# Fitting a minibinder to a Mesorhizobium carboxypeptidase

A phenylalanine on one helix is the landmark of this site on a carboxypeptidase from an unclassified Mesorhizobium. Leucines and alanines accompany it, with charged and polar residues nearby. The binder is a 63-residue minibinder with three helices. All structures and binding outcomes here are computed, and none has been measured.

Target sequence: MNLDFGCTRLILAKCFAEGLLRNQAAYVLATTWHESGHTMRPVREMGGETYLRSKTYYPYVGMGFVQLTWKRNYEFASKKLGVDFVANPRLLLDPEHAGNIIVRGMEQGWFTGKKLADYITLQASNFEGARRIINGTDRAALIAGYAAQYDADLKAIGYGS

Starting binder: NDDNVSPATRRRERPFFKVFSKSLKKSEGLSSAQAIALYENILRQTKKPRGRRYMKTMISVLQ

Folding the sequences together gives this model.
């Protein structure tokens, strides 16, 4: 994986600020890689307006690194960050906000109640189980593979040494 | 295997964060002043003492 691509270094800076372990930061990057469509940039959910307008969550479409979706999640993130994302959804595309949401959200269980520390510790890297932090189990093995690659890359640059 | 530890336990944190900060500057097209401003914004939002120390170290290696 290319650690200089997109917002990768910005996300890592926020992982450092939250004191995440190397394998935890690796899983945050892997989730970002998958959810951003391999851009490592905060993105709006893909699809034409006809497709998106048909969704029950419209207009609160997937946004940012984590693809934050649904009004209730916009409201929750707004409360946590003191920024009105319900009134200003495009602020979710600001890398500062998107980074805060994915890093703090995965650390603290904002999305499903499951947290990085529930799966990924000093003793174990349950990358496949960690998919439950964001969603169900879809693509769990694929994202676990990305996490293993990021973990090796972070080790090579001296993260946690 | 001790490789999965927080950077805070390293005796020589400044060399690692110096390289990291330069890489972030380059990848984002930032001047030193702009990178410091980015780190200062993150630091203002950082509550954990270890995280605050990391952010201060990243700022200091650019000054």

Every replacement is made in the binder, on the running best, which at first is the starting design.

1. The first variant has aspartate in place of Ser27, tyrosine in place of Gln45 and valine in place of Gly51. Ser27 and Gly51 only graze the target, while Gln45, on helix 2, hydrogen-bonds to target Asn100 and Arg104. The predicted result is a large loss relative to the running best, with no reliable bound arrangement. Losing glutamine's bonds may matter, but no single change can be blamed.

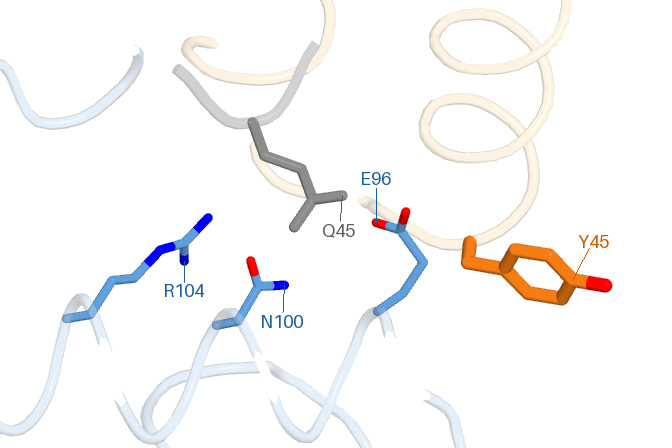
Tyrosine in place of Gln45, overlaid on the earlier pose near target Glu96, Asn100 and Arg104, with the old side chain gray, the new one orange and target residues blue. Only one of the repeated predictions is pictured each time, with dashes for its possible hydrogen bonds; the description keeps to bonds found in a majority of the models.

2. Next come isoleucine in place of Pro7, serine in place of Phe16 and lysine in place of Asn41. Pro7 has no lasting contact, binder Phe16 rests against target Phe16 and Ile157 to Tyr159, and Asn41 hydrogen-bonds to target Glu96. Predicted binding gets much worse, and the placement becomes uncertain. Serine could leave the hydrophobic patch uncovered, though its effect is not isolated.

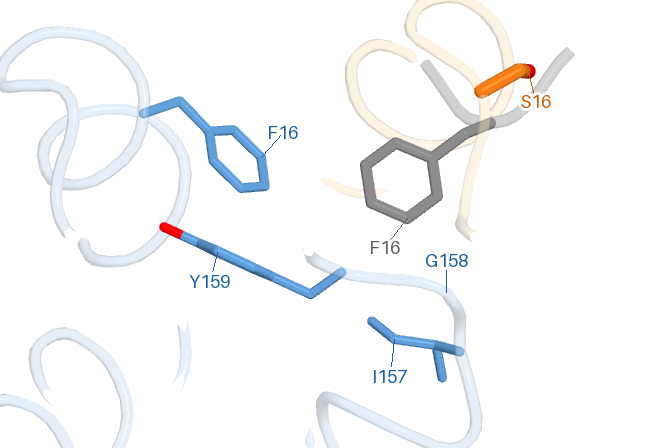
Serine in place of binder Phe16, overlaid on the earlier pose beside target Phe16, Ile157, Gly158 and Tyr159.

3. This variant has valine in place of Ser27, methionine in place of Tyr54 and tryptophan in place of Met58. Ser27 brushes target Asp4 and Arg9, and the other two lean on target Phe16 from helix 3. The model suggests far lower affinity and finds no convincing pose. Reshaping both helix 3 side chains may spoil their fit around the ring.

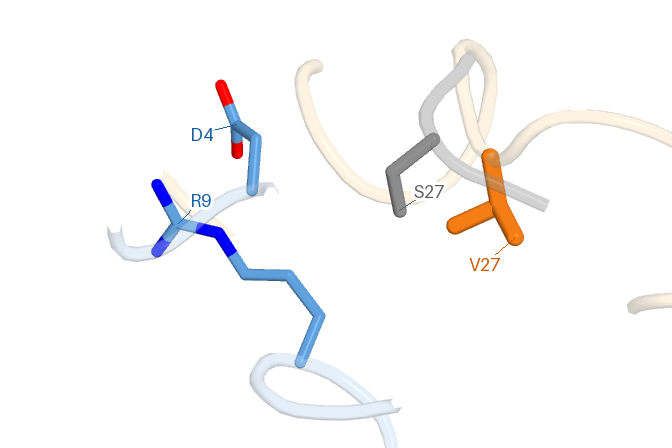
Valine in place of Ser27, overlaid on the earlier pose near target Asp4 and Arg9.

4. Aspartate goes in place of Arg10, lysine in place of Gln45 and aspartate in place of Lys48. Arg10 makes no steady contact, and Gln45 bonds to target Asn100 and Arg104. Lys48, in a loop, forms a salt bridge with target Glu107 and bonds to the target's Glu18 backbone. The modelled interface becomes much weaker, with no dependable pose. Repulsion is plausible, since both interface replacements would face like charges.

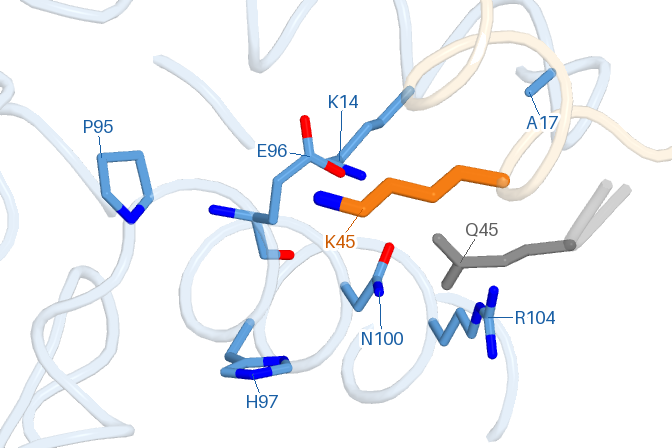
Lysine in place of Gln45, overlaid on the earlier pose near target Glu96, Asn100 and Arg104.

5. Alanine stands in place of Ser23, a helix 1 residue that hydrogen-bonds to target Asp4 and Arg9. This sharply weakens predicted binding and leaves the docking unresolved. Alanine lacks the hydroxyl, which may help position the starting design.

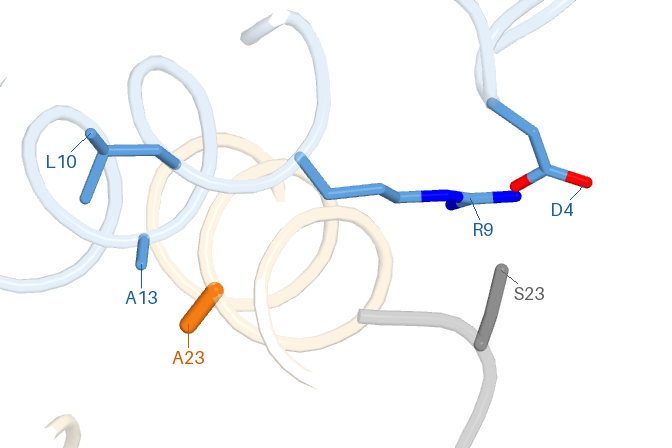
Alanine in place of Ser23, overlaid on the earlier pose near target Asp4 and Arg9.

6. Alanine in place of Ser23 returns, with asparagine in place of Asp3 and methionine in place of Phe20. Asp3 has no regular partner, while Phe20 covers target Arg9, Leu12, Ala13 and Phe16. The variant is expected to fall far short of the running best, again without a credible pose. The alanine does this alone, so we learn little about the others.

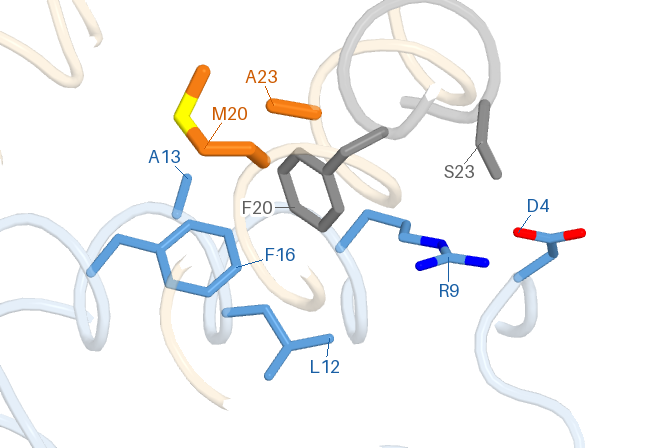
Methionine in place of Phe20 and alanine in place of Ser23, overlaid on the earlier pose near target Asp4, Arg9, Leu12, Ala13 and Phe16.

7. Now leucine is tried in place of Ser23, the partner of target Asp4 and Arg9. The computed result is a large loss, with no trustworthy placement. Small and large nonpolar side chains both fare badly, suggesting that the starting design prefers a polar group here.

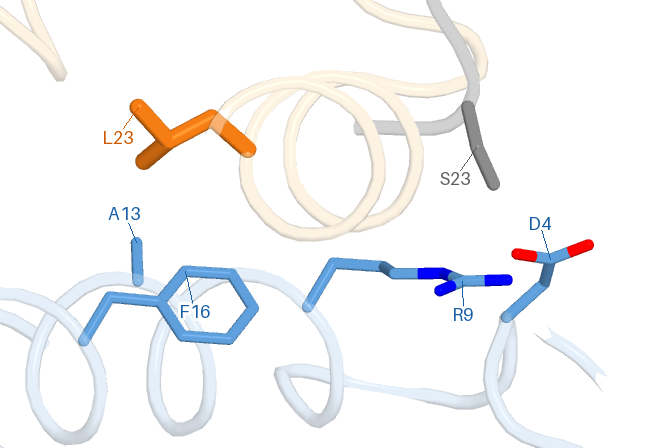
Leucine in place of Ser23, overlaid on the earlier pose near target Asp4, Arg9, Ala13 and Phe16.

8. Glutamate goes in place of Asp3, a loop residue with no sustained target contact. Predicted binding gets much better, and this becomes the running best. Glu3 finds no steady partner either, so contacts do not explain the gain. Ser23 even loses its hydrogen bonds to target Asp4 and Arg9, so those bonds are apparently not essential.

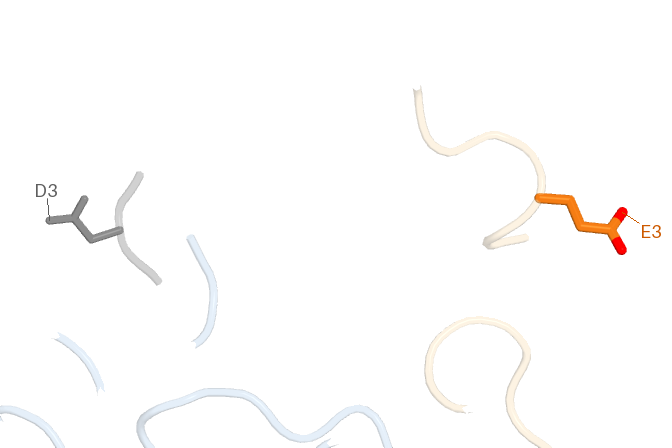
Glutamate in place of Asp3, with the old binder overlaid on the new pose and no target residue near enough to draw.

9. This variant has glutamate in place of Gln34, on helix 2, which does not consistently touch the target. The model suggests higher affinity, and the replacement is kept. Glu34 also stays out of contact, so any effect of the added charge is probably indirect.

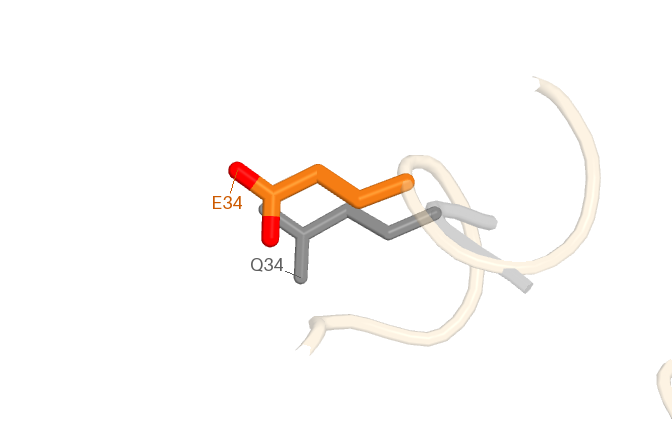
Glutamate in place of Gln34, with no target residue near enough to draw.

10. Helix 1 receives tryptophan in place of Phe16, methionine in place of Leu24 and methionine in place of Glu28. Binder Phe16 covers target Phe16 and Ile157 to Tyr159, Leu24 meets target Arg9 and Leu10, and Glu28 skims target Gly6, Cys7 and Leu10. The predicted interface becomes much weaker.

Trp16 and Met24 keep the old partners, Trp16 adds a bond to the target's Ile157 backbone, and Met28 settles on target Leu10. Elsewhere, binder Leu38 gains contact with target Glu96, but Gln45 loses a bond to that residue and binder Arg50 loses one to the target's Gly19 backbone. The new side chains may shift the whole binder.

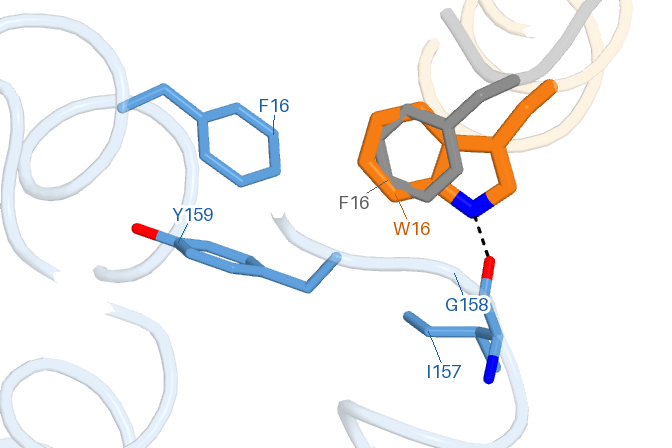
Tryptophan in place of binder Phe16, beside target Phe16, Ile157, Gly158 and Tyr159.

11. Here we have serine in place of Asn1, alanine in place of Pro15 and leucine in place of Tyr39, all at positions without stable target contacts. Together they strengthen predicted binding and are carried forward. The new residues make no steady contacts either. Removing a proline may stabilize helix 1, but the credit cannot be divided.

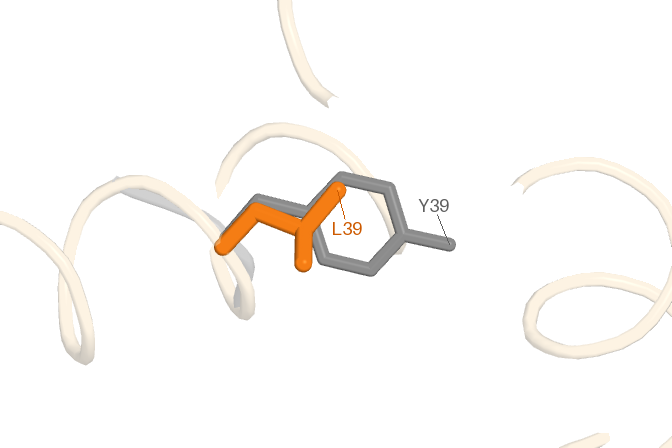
Leucine in place of Tyr39, with no target residue near enough to draw.

12. Methionine goes in place of Phe16, histidine in place of Phe20 and glutamine in place of Glu28. Both binder rings touch target Phe16 and its neighbors, while Glu28 is peripheral. The variant is expected to roughly equal the running best, which stays.

Met16 keeps the old contacts. His20 lets go of target Phe16 but hydrogen-bonds to target Arg9, Gln28 bonds to the target's Gly6 backbone, and binder Met58 reaches target Ala13. These gains may offset the lost packing.

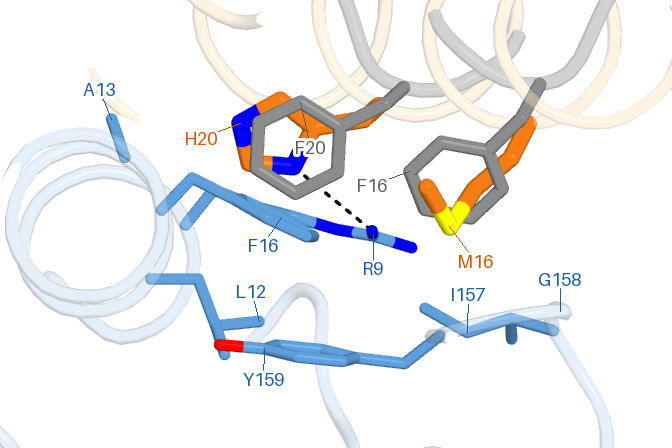
Histidine in place of Phe20 and methionine in place of binder Phe16, near target Arg9, Leu12, Ala13, Phe16 and Ile157 to Tyr159.

13. Arginine stands in place of Glu28, which barely reaches target Gly6, Cys7 and Leu10. The prediction is near parity, and the running best stays. Arg28 lies against target Leu10. Tolerating a charge reversal suggests that charge matters little at this edge.

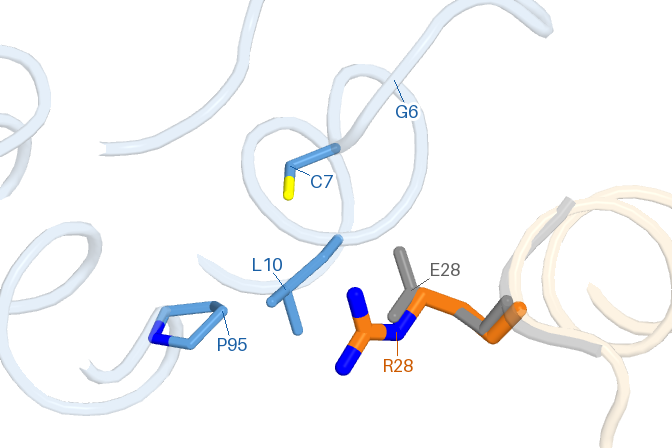
Arginine in place of Glu28, near target Gly6, Cys7, Leu10 and Pro95.

14. Alanine goes in place of Ser27, which lightly touches target Asp4, Gly6 and Arg9. Predicted binding stays about where it was, so serine remains. Ala27 rests on target Arg9, and the hydroxyl seems dispensable.

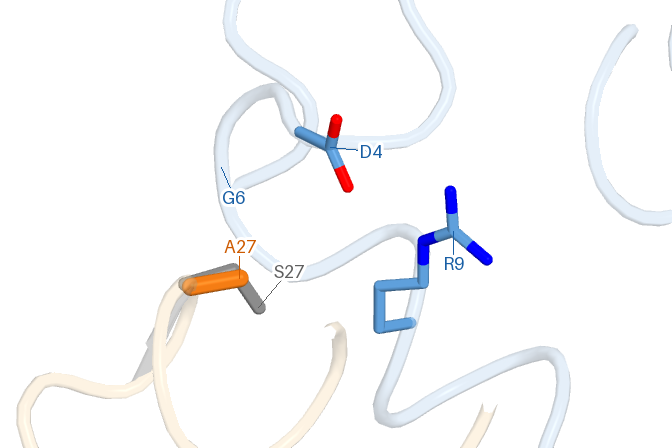
Alanine in place of Ser27, near target Asp4, Gly6 and Arg9.

15. This variant has histidine in place of binder Phe16, the ring against target Phe16 and Ile157 to Tyr159. The model leaves affinity about level, and the replacement is not adopted. His16 packs only on target Gly158 but hydrogen-bonds to the target's Ile157 backbone, while binder Ser27 gains contact with target Asp4. Polar bonding may compensate for reduced hydrophobic cover.

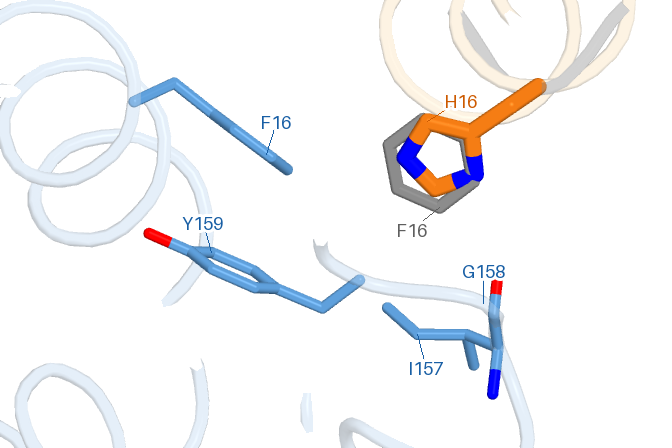
Histidine in place of binder Phe16, beside target Phe16, Ile157, Gly158 and Tyr159.

16. Next are tryptophan in place of Phe20, histidine in place of Gln45 and tyrosine in place of Lys48. Phe20 covers target Arg9, Leu12, Ala13 and Phe16. Gln45 bonds to target Glu96, Asn100 and Arg104, and Lys48 to target Glu18 and Glu107. The modelled interface becomes far weaker, with no well-defined pose. Crowding, disrupted hydrogen bonds or the missing salt bridge could each contribute.

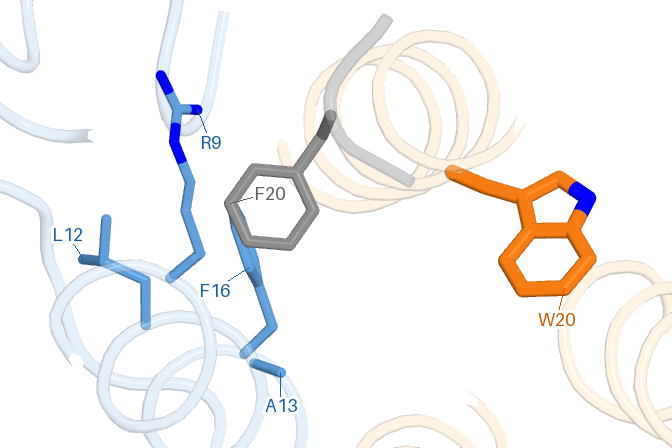
Tryptophan in place of Phe20, overlaid on the earlier pose near target Arg9, Leu12, Ala13 and Phe16.

17. Isoleucine goes in place of Glu28, tyrosine in place of Asn41 and valine in place of Met55. Glu28 grazes the site's edge, Asn41 bonds to target Glu96, and Met55 touches target Ala17. Predicted binding is essentially unchanged, and the running best stays. Ile28 brushes target Gly6, Tyr41 lies against target Glu96, Val55 keeps target Ala17, and binder Met58 adds target Ala13. Packing may substitute for asparagine's bond.

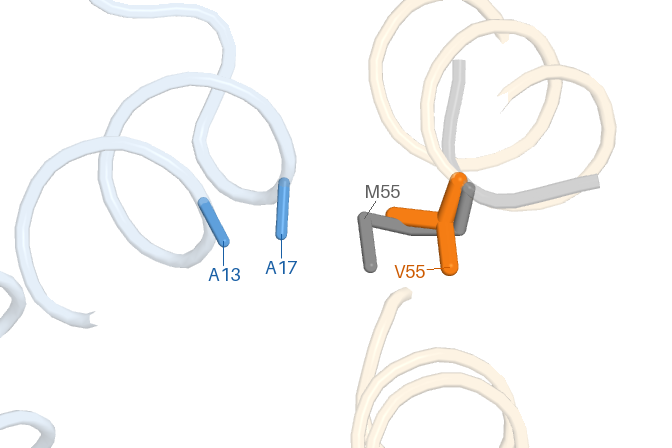
Valine in place of Met55, near target Ala13 and Ala17.

The overall best is variant 11, which carries Ser1, Glu3, Ala15, Glu34 and Leu39. It is predicted to bind far better than the start, with a confidently modelled interface, although none of these residues steadily touches the target.

Final binder: SDENVSPATRRRERAFFKVFSKSLKKSEGLSSAEAIALLENILRQTKKPRGRRYMKTMISVLQ

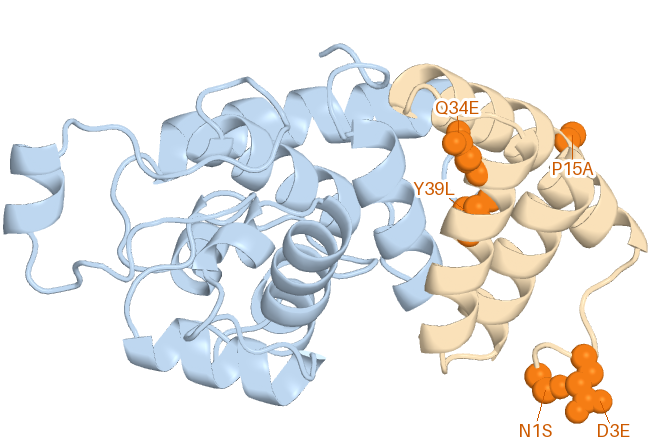
The final complex, with the target pale blue, the binder pale orange and side chains that differ from the start as orange spheres.

For this target, the predictions favor hydrophobic cover around target Phe16, supplied by binder Phe16, Phe17, Phe20, Tyr54 and Met58. Binder Leu24 and Leu38 extend it to target Leu10, and Thr46 and Met55 to target Ala17. Binder position 16 tolerates histidine, and in combination methionine, while positions 27 and 28 allow some variety.

They also favor a glutamine at binder position 45 to bond with target Glu96, Asn100 and Arg104, and a lysine at 48 facing target Glu107, though neither was changed alone. Serine is the safer choice at 23, beside target Arg9. Avoid nonpolar residues there, and be wary of facing like charges or of tryptophan at 16, 20 or 58, which appear only in combinations predicted to bind poorly. Beyond that, the predictions favor preserving this interface and refining the binder outside it.